# Designing a minibinder for bacterial glutaredoxin

Target, bacterial glutaredoxin: MNSPAIPLSEAARVELVTSPGCHFCGHAREVLDRVATDVPLEVTEVDLDSPAGRAALARWRVPFPPILLVNGALFGYGRISERKLRAVLAGKGD

Starting binder: PSPEAIMEAIAAIFVRRAMDSLRKNGYYDIARKVLERIRRKGAKTAREAFIRMHEVLAEDLPPD

A model of the two together, with the target as the first chain:
């Protein structure tokens, strides 16, 4: 019936920084959608041309979009690996 | 600045960073292919250069 709300204190905060026409951004969204089905995530999409997006670009110096942040730290960029993301969320990614 | 100008500046940053990263990590053949793709298909703006570069990365850059 109704899906239970994911508790914010337990959900990983995920920010996906994207741009229009970004080749890998669709893939990243699909990865996040799949992971969210069984891992509590609080996903926010951030446009690269917004103030927050430009700050992320300056802060992390990644070579191409998308930029994926997990709990405020750089996870990765470009072609996002579902396997690696799941490992980090489970506490195994170093 | 207009949204178009902001995206041009961002595209220019990404093209420069990606080329530097490719060379630094030993992907010199991919970096050369990016430049050849830009020259062959043309790029009047940083946005177009970014698109040409992204095509090559999708084809040749190994998955994570």
């Amino acid at each position: 019936m109704n899906s239970p709300a994911i508790p914010l204190s337990e959900a990983a905060r995920v920010e996906l920084v994207t741009s229009p026409g970004c080749h890998f951004c669709g893939h990243a969204r699909e990865v996040l959608d799949r992971v969210a089905t069984d891992v509590p995530l609080e996903v926010t999409e951030v446009d690269l041309d917004s103030p927050a997006g430009r700050a992320a670009l300056a802060r992390w110096r990644v070579p191409f979009p998308p930029i994926l942040l997990v709990n405020g730290a750089l996870f990765g960029y470009g072609r996002i690996s579902e396997r690696k993301l799941r490992a980090v969320l489970a506490g195994k990614g170093d | 600045p207009s949204p178009e100008a902001i995206m041009e500046a961002i595209a220019a940053i990404f093209v420069r960073r990606a080329m530097d990263s490719l060379r630094k990590n030993g992907y010199y053949d991919i970096a050369r292919k990016v430049l050849e793709r830009i020259r062959r298909k043309g790029a009047k703006t940083a946005r177009e250069a970014f698109i040409r570069m992204h095509e090559v990365l999708a084809e040749d850059l190994p998955p994570d």

All structures and binding outcomes described here are computer predictions, not measurements.

## 1. H54M

What does H54M, in helix 3 of the binder, do to the starting design?

Prediction: The mutant far outperforms the start in silico and becomes the parent, the design on which further mutations are made. The starting binder cannot be placed reliably on the target, whereas M54 packs against target H23, F24 and F64. A flexible, nonpolar methionine probably suits this aromatic patch better than the more polar histidine.

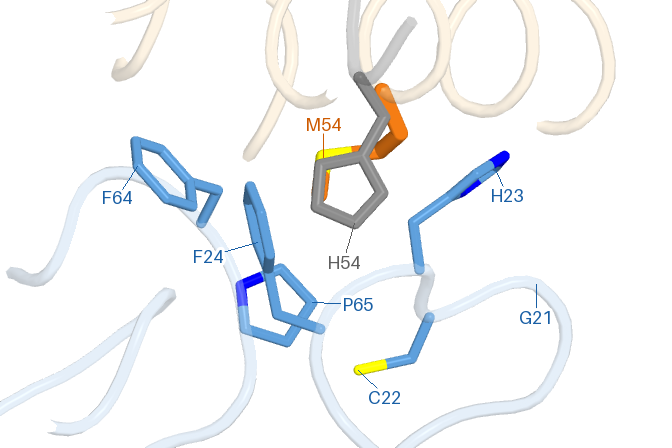
H54M near target H23, F24 and F64, with the old side chain gray, the new one orange and target residues blue. Only one of the repeated predictions is pictured each time, with dashes for its possible hydrogen bonds; the description keeps to bonds found in a majority of the models.

## 2. R17Y

How does R17Y, in helix 1, compare with the parent?

Prediction: It is expected to be very harmful. Binder R17 hydrogen-bonds to the backbone of target L57 and V62, despite lying near the like-charged target R61. Tyrosine still rests against target R61 and P63, but hydrogen-bonds to R61 instead. The lost backbone bonds seem to matter more than relief from charge repulsion.

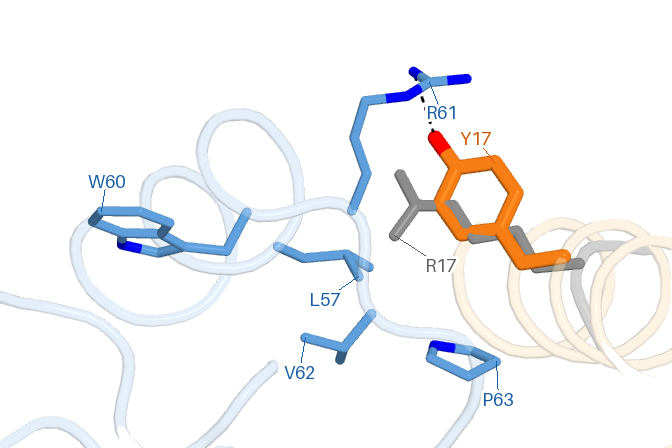
R17Y beside target L57, R61, V62 and P63.

## 3. L61E

What follows when L61E puts a charge in the binder's C-terminal loop?

Prediction: This mutant underperforms badly in silico. The leucine packs against target F64 and makes a backbone hydrogen bond with target R79. Glutamate loses both interactions and only grazes R79, forming no salt bridge to compensate.

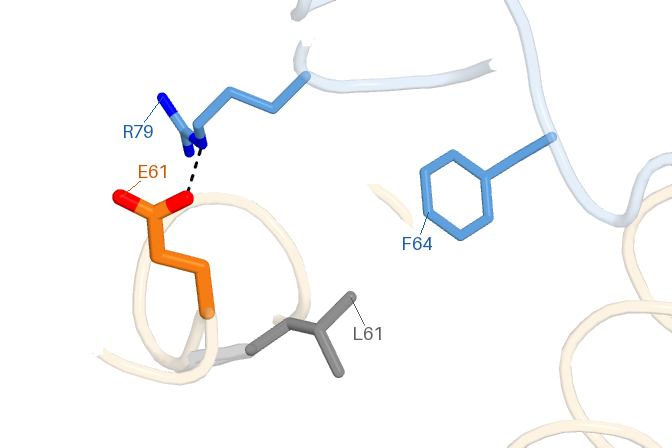
L61E with target F64 and R79.

## 4. F14T

How does the binder respond to F14T in helix 1?

Prediction: The mutation is predicted to be severely harmful. Binder F14 spans a hydrophobic surface made of target L48, L57, P63, F64 and P65. Of these, threonine reaches only L57, which suggests that the site needs a large nonpolar group.

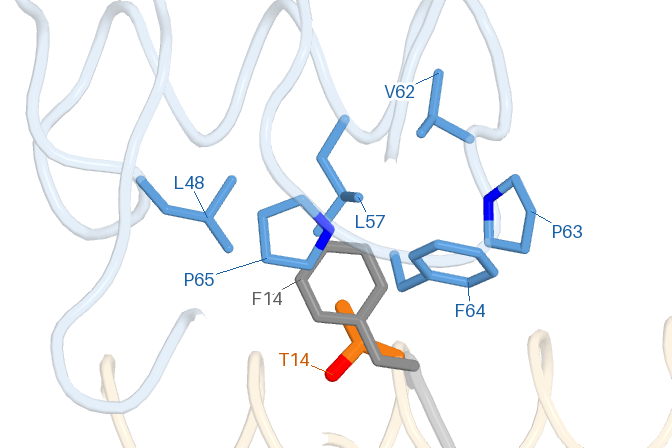
F14T among target L48, L57, P63, F64 and P65.

## 5. R17M

What is the effect of R17M, which puts a long, uncharged side chain in helix 1?

Prediction: In silico, it greatly underperforms the parent. Methionine lies along target R61, V62 and P63, but its side chain cannot donate arginine's hydrogen bonds to the target backbone. Packing alone appears to be a poor substitute.

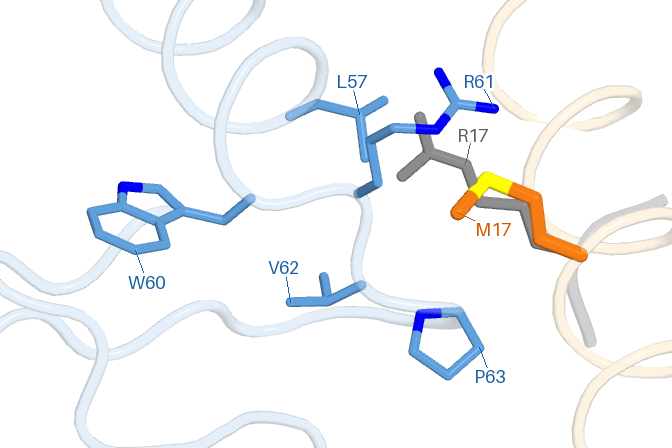
R17M near target L57, R61, V62 and P63.

## 6. F50Y

Does adding a hydroxyl in helix 3, through F50Y, change anything?

Prediction: The mutation is computed to be harmful. Both rings pack against target P65, so the contacts do not explain the difference.

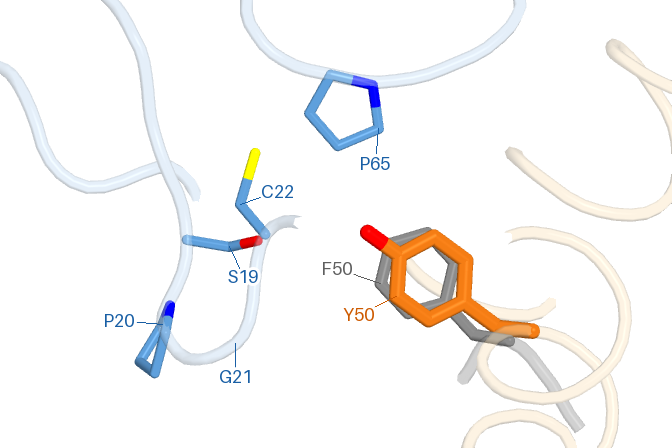
F50Y with target S19, P20, G21 and P65.

## 7. R17W

How does the large ring introduced by R17W fare?

Prediction: The mutant underperforms in silico. Tryptophan covers target L57, R61 and P63 but makes none of arginine's bonds to the target backbone. Its broad surface may explain why the setback is smaller than with tyrosine or methionine.

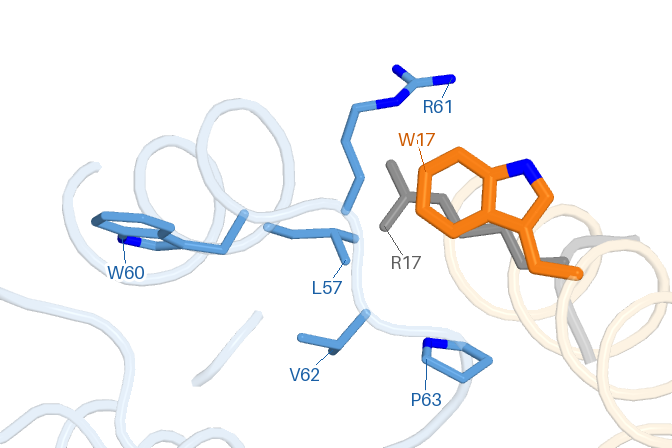
R17W alongside target L57, R61 and P63.

## 8. E55H

What happens when E55H removes a negative charge from helix 3?

Prediction: The change is predicted to be harmless but brings no clear gain, so the parent keeps E55. Either side chain merely brushes target H23, as expected for a position at the rim of the interface.

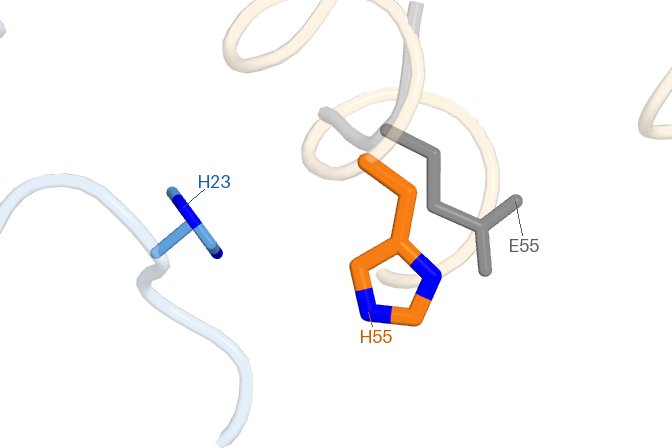
E55H next to target H23.

## 9. S21F

What comes of S21F, which exchanges a small polar residue in helix 1 for an aromatic one?

Prediction: S21F is predicted to be helpful, and H54M+S21F becomes the parent. Serine hardly reaches target P63, while phenylalanine packs against both P63 and F64. Covering this nonpolar surface apparently outweighs the packing lost between binder A18 and target P63, and between binder M54 and target F64.

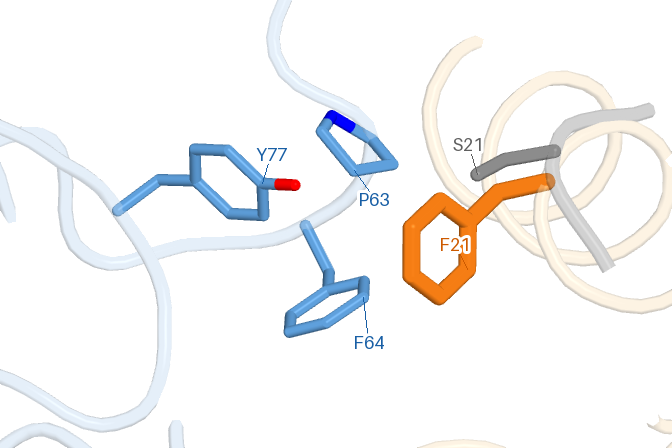
S21F with target P63, F64 and Y77.

## 10. A18D

How does the new parent take A18D in helix 1?

Prediction: The mutation is computed to be very harmful. Binder A18 sits close enough to target P63 for their backbones to hydrogen-bond. With aspartate, no reliable binding arrangement emerges, so its contacts are unknown. A larger, charged group probably fits poorly at such a close approach.

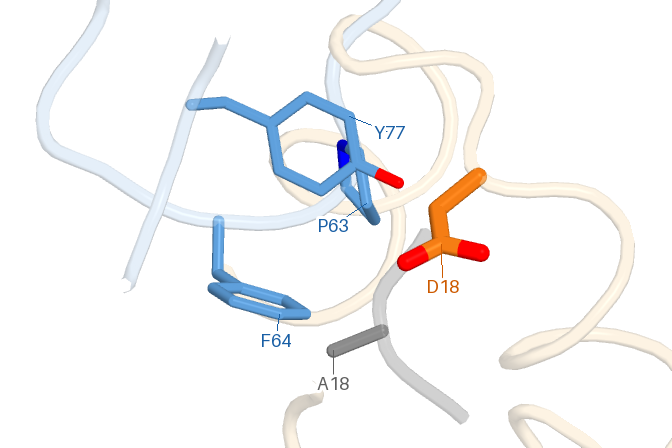
A18D, laid onto the parent's pose, near target P63, F64 and Y77.

## 11. L57A

What does L57A, in the binder's helix 3, do?

Prediction: It underperforms the parent in silico. The leucine rests on target F24 and F64, which alanine only skims. Binder M54 regains target F64 and binder A58 meets target F24, but this seemingly cannot replace the missing hydrophobic bulk.

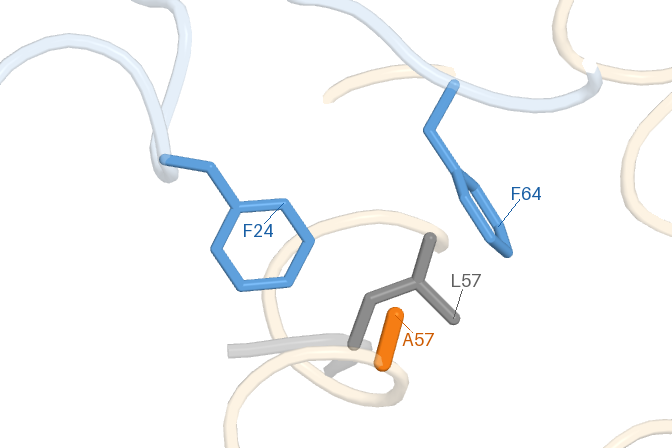
Binder L57A beside target F24 and F64.

## 12. R17F

With F21 now in the binder, how does R17F fare?

Prediction: It is expected to be harmful. In this parent, R17 hydrogen-bonds to the backbone of target L57, W60 and V62. Phenylalanine retains only the packing against target R61 and P63, again pointing to those bonds as arginine's main contribution.

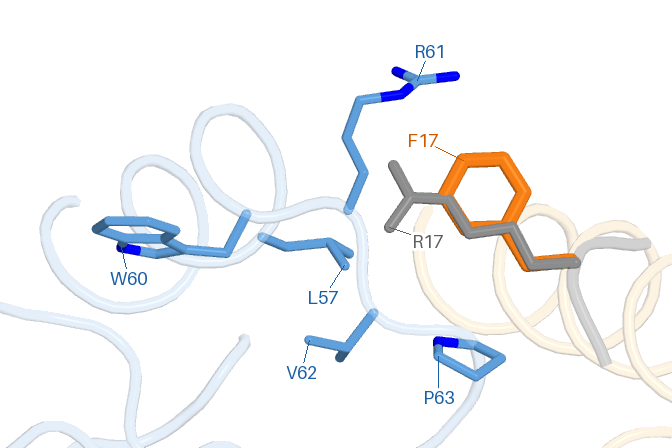
R17F with target L57, W60, R61, V62 and P63.

## 13. I10Y

What results from placing a ring earlier in helix 1 with I10Y?

Prediction: The mutant underperforms in silico. Isoleucine touches target L48, D49 and L57. Tyrosine trades target D49 for target R54, while binder I6 loses its own contact with R54. The larger side chain may disturb the fit of its neighbor.

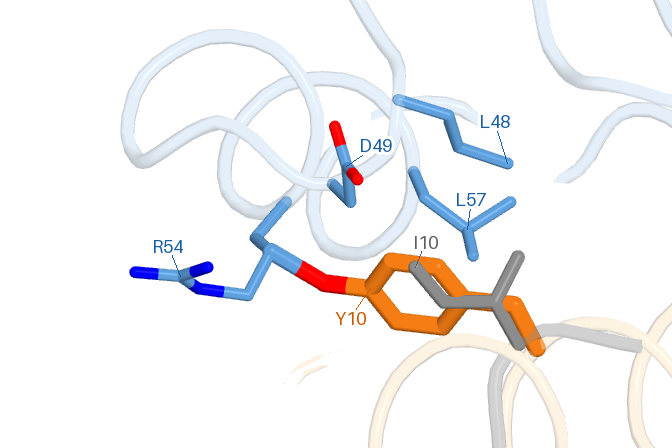
I10Y among target L48, D49, R54 and L57.

## 14. F21V

How does a smaller hydrophobic residue do in the binder mutant F21V?

Prediction: The swap is predicted to be harmful. Valine keeps target P63 but loses target F64, although binder A18 and M54 recover their earlier packing. Since serine also misses F64, reaching that ring is the likely advantage of phenylalanine.

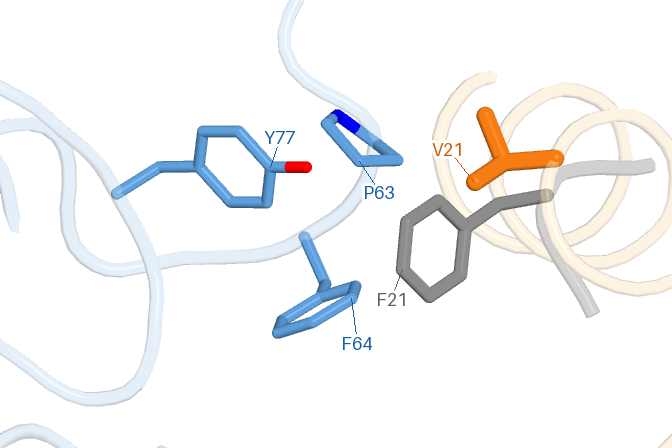
F21V near target P63, F64 and Y77.

## 15. M54Q

What if M54Q puts a polar side chain of similar length in helix 3?

Prediction: In silico, this mutant underperforms. Methionine packs against target H23 and F24. Glutamine stays on H23 and hydrogen-bonds to the backbone of target G21 and H23, but gives up F24. Together with the starting histidine, this suggests that nonpolar packing is worth more here than polar contacts.

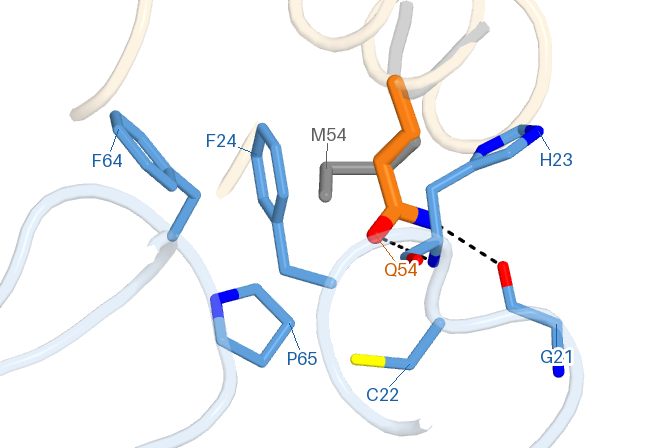
M54Q beside target G21, H23 and F24.

## 16. I51W

Does the added bulk of I51W in helix 3 make a difference?

Prediction: It is computed to be harmless, about level with the parent, and is not carried forward. Isoleucine scarcely meets target G21, whereas tryptophan packs against target G21 and H23. Binder M54 also picks up target F64, and binder E55 picks up target H23. The contacts do not explain why no gain follows.

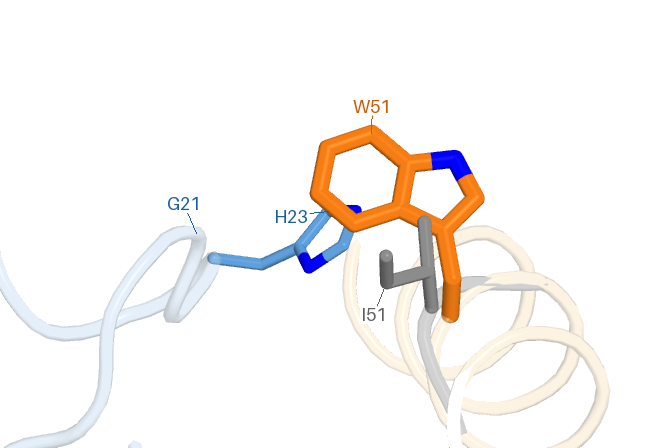
I51W with target G21 and H23.

## 17. L61V

What does the conservative mutation L61V do in the binder's C-terminal loop?

Prediction: L61V is predicted to be harmful. Valine touches target F24, but lacks leucine's packing against target F64 and its backbone hydrogen bond with target R79. Staying nonpolar may be why it costs less than glutamate, yet leucine's reach appears to matter too.

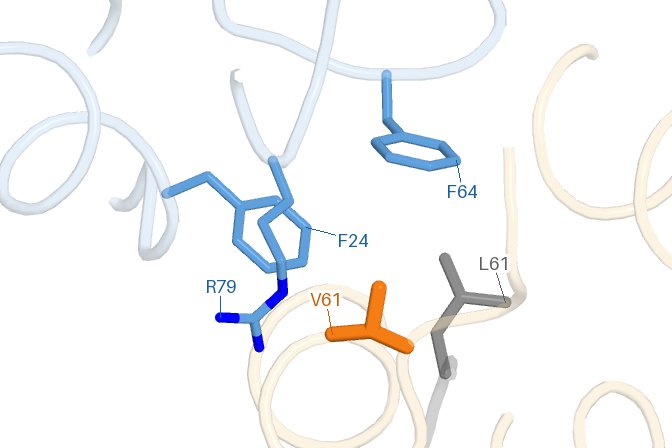
L61V near target F24, F64 and R79.

## What this target wants from a binder

The best design is H54M+S21F, which far outperforms the start in silico and has a confidently predicted interface.

Final binder: PSPEAIMEAIAAIFVRRAMDFLRKNGYYDIARKVLERIRRKGAKTAREAFIRMMEVLAEDLPPD

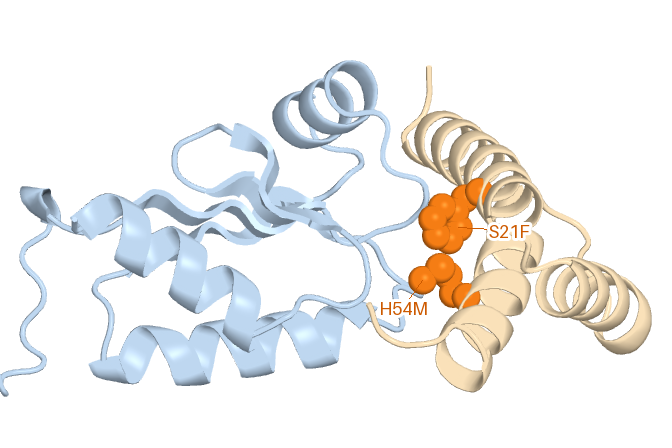
The final complex, with the target pale blue, the binder pale orange and the side chains from H54M+S21F as orange spheres.

The predictions favor hydrophobic cover over the target's P63, F64 and P65 loop and the surfaces beside it. In binder helix 1, that means phenylalanine at positions 14 and 21, with isoleucine at 10 against target L48 and L57. In helix 3, it means binder F50 against target P65, binder M54 against target H23 and F24, and binder L57 against target F24 and F64. Binder L61 extends the cover from the following loop.

The favored polar contacts involve the target backbone. Binder R17 bonds to it through its side chain and outperforms every replacement tried in silico, while the small binder A18 lies backbone to backbone with target P63.

The predictions disfavor acidic residues at binder positions 18 and 61, smaller side chains at 14, 21, 57 and 61, more polar ones at 50 and 54, and tyrosine at 10. Binder positions 51 and 55 tolerate the mutations tried, with no predicted gain.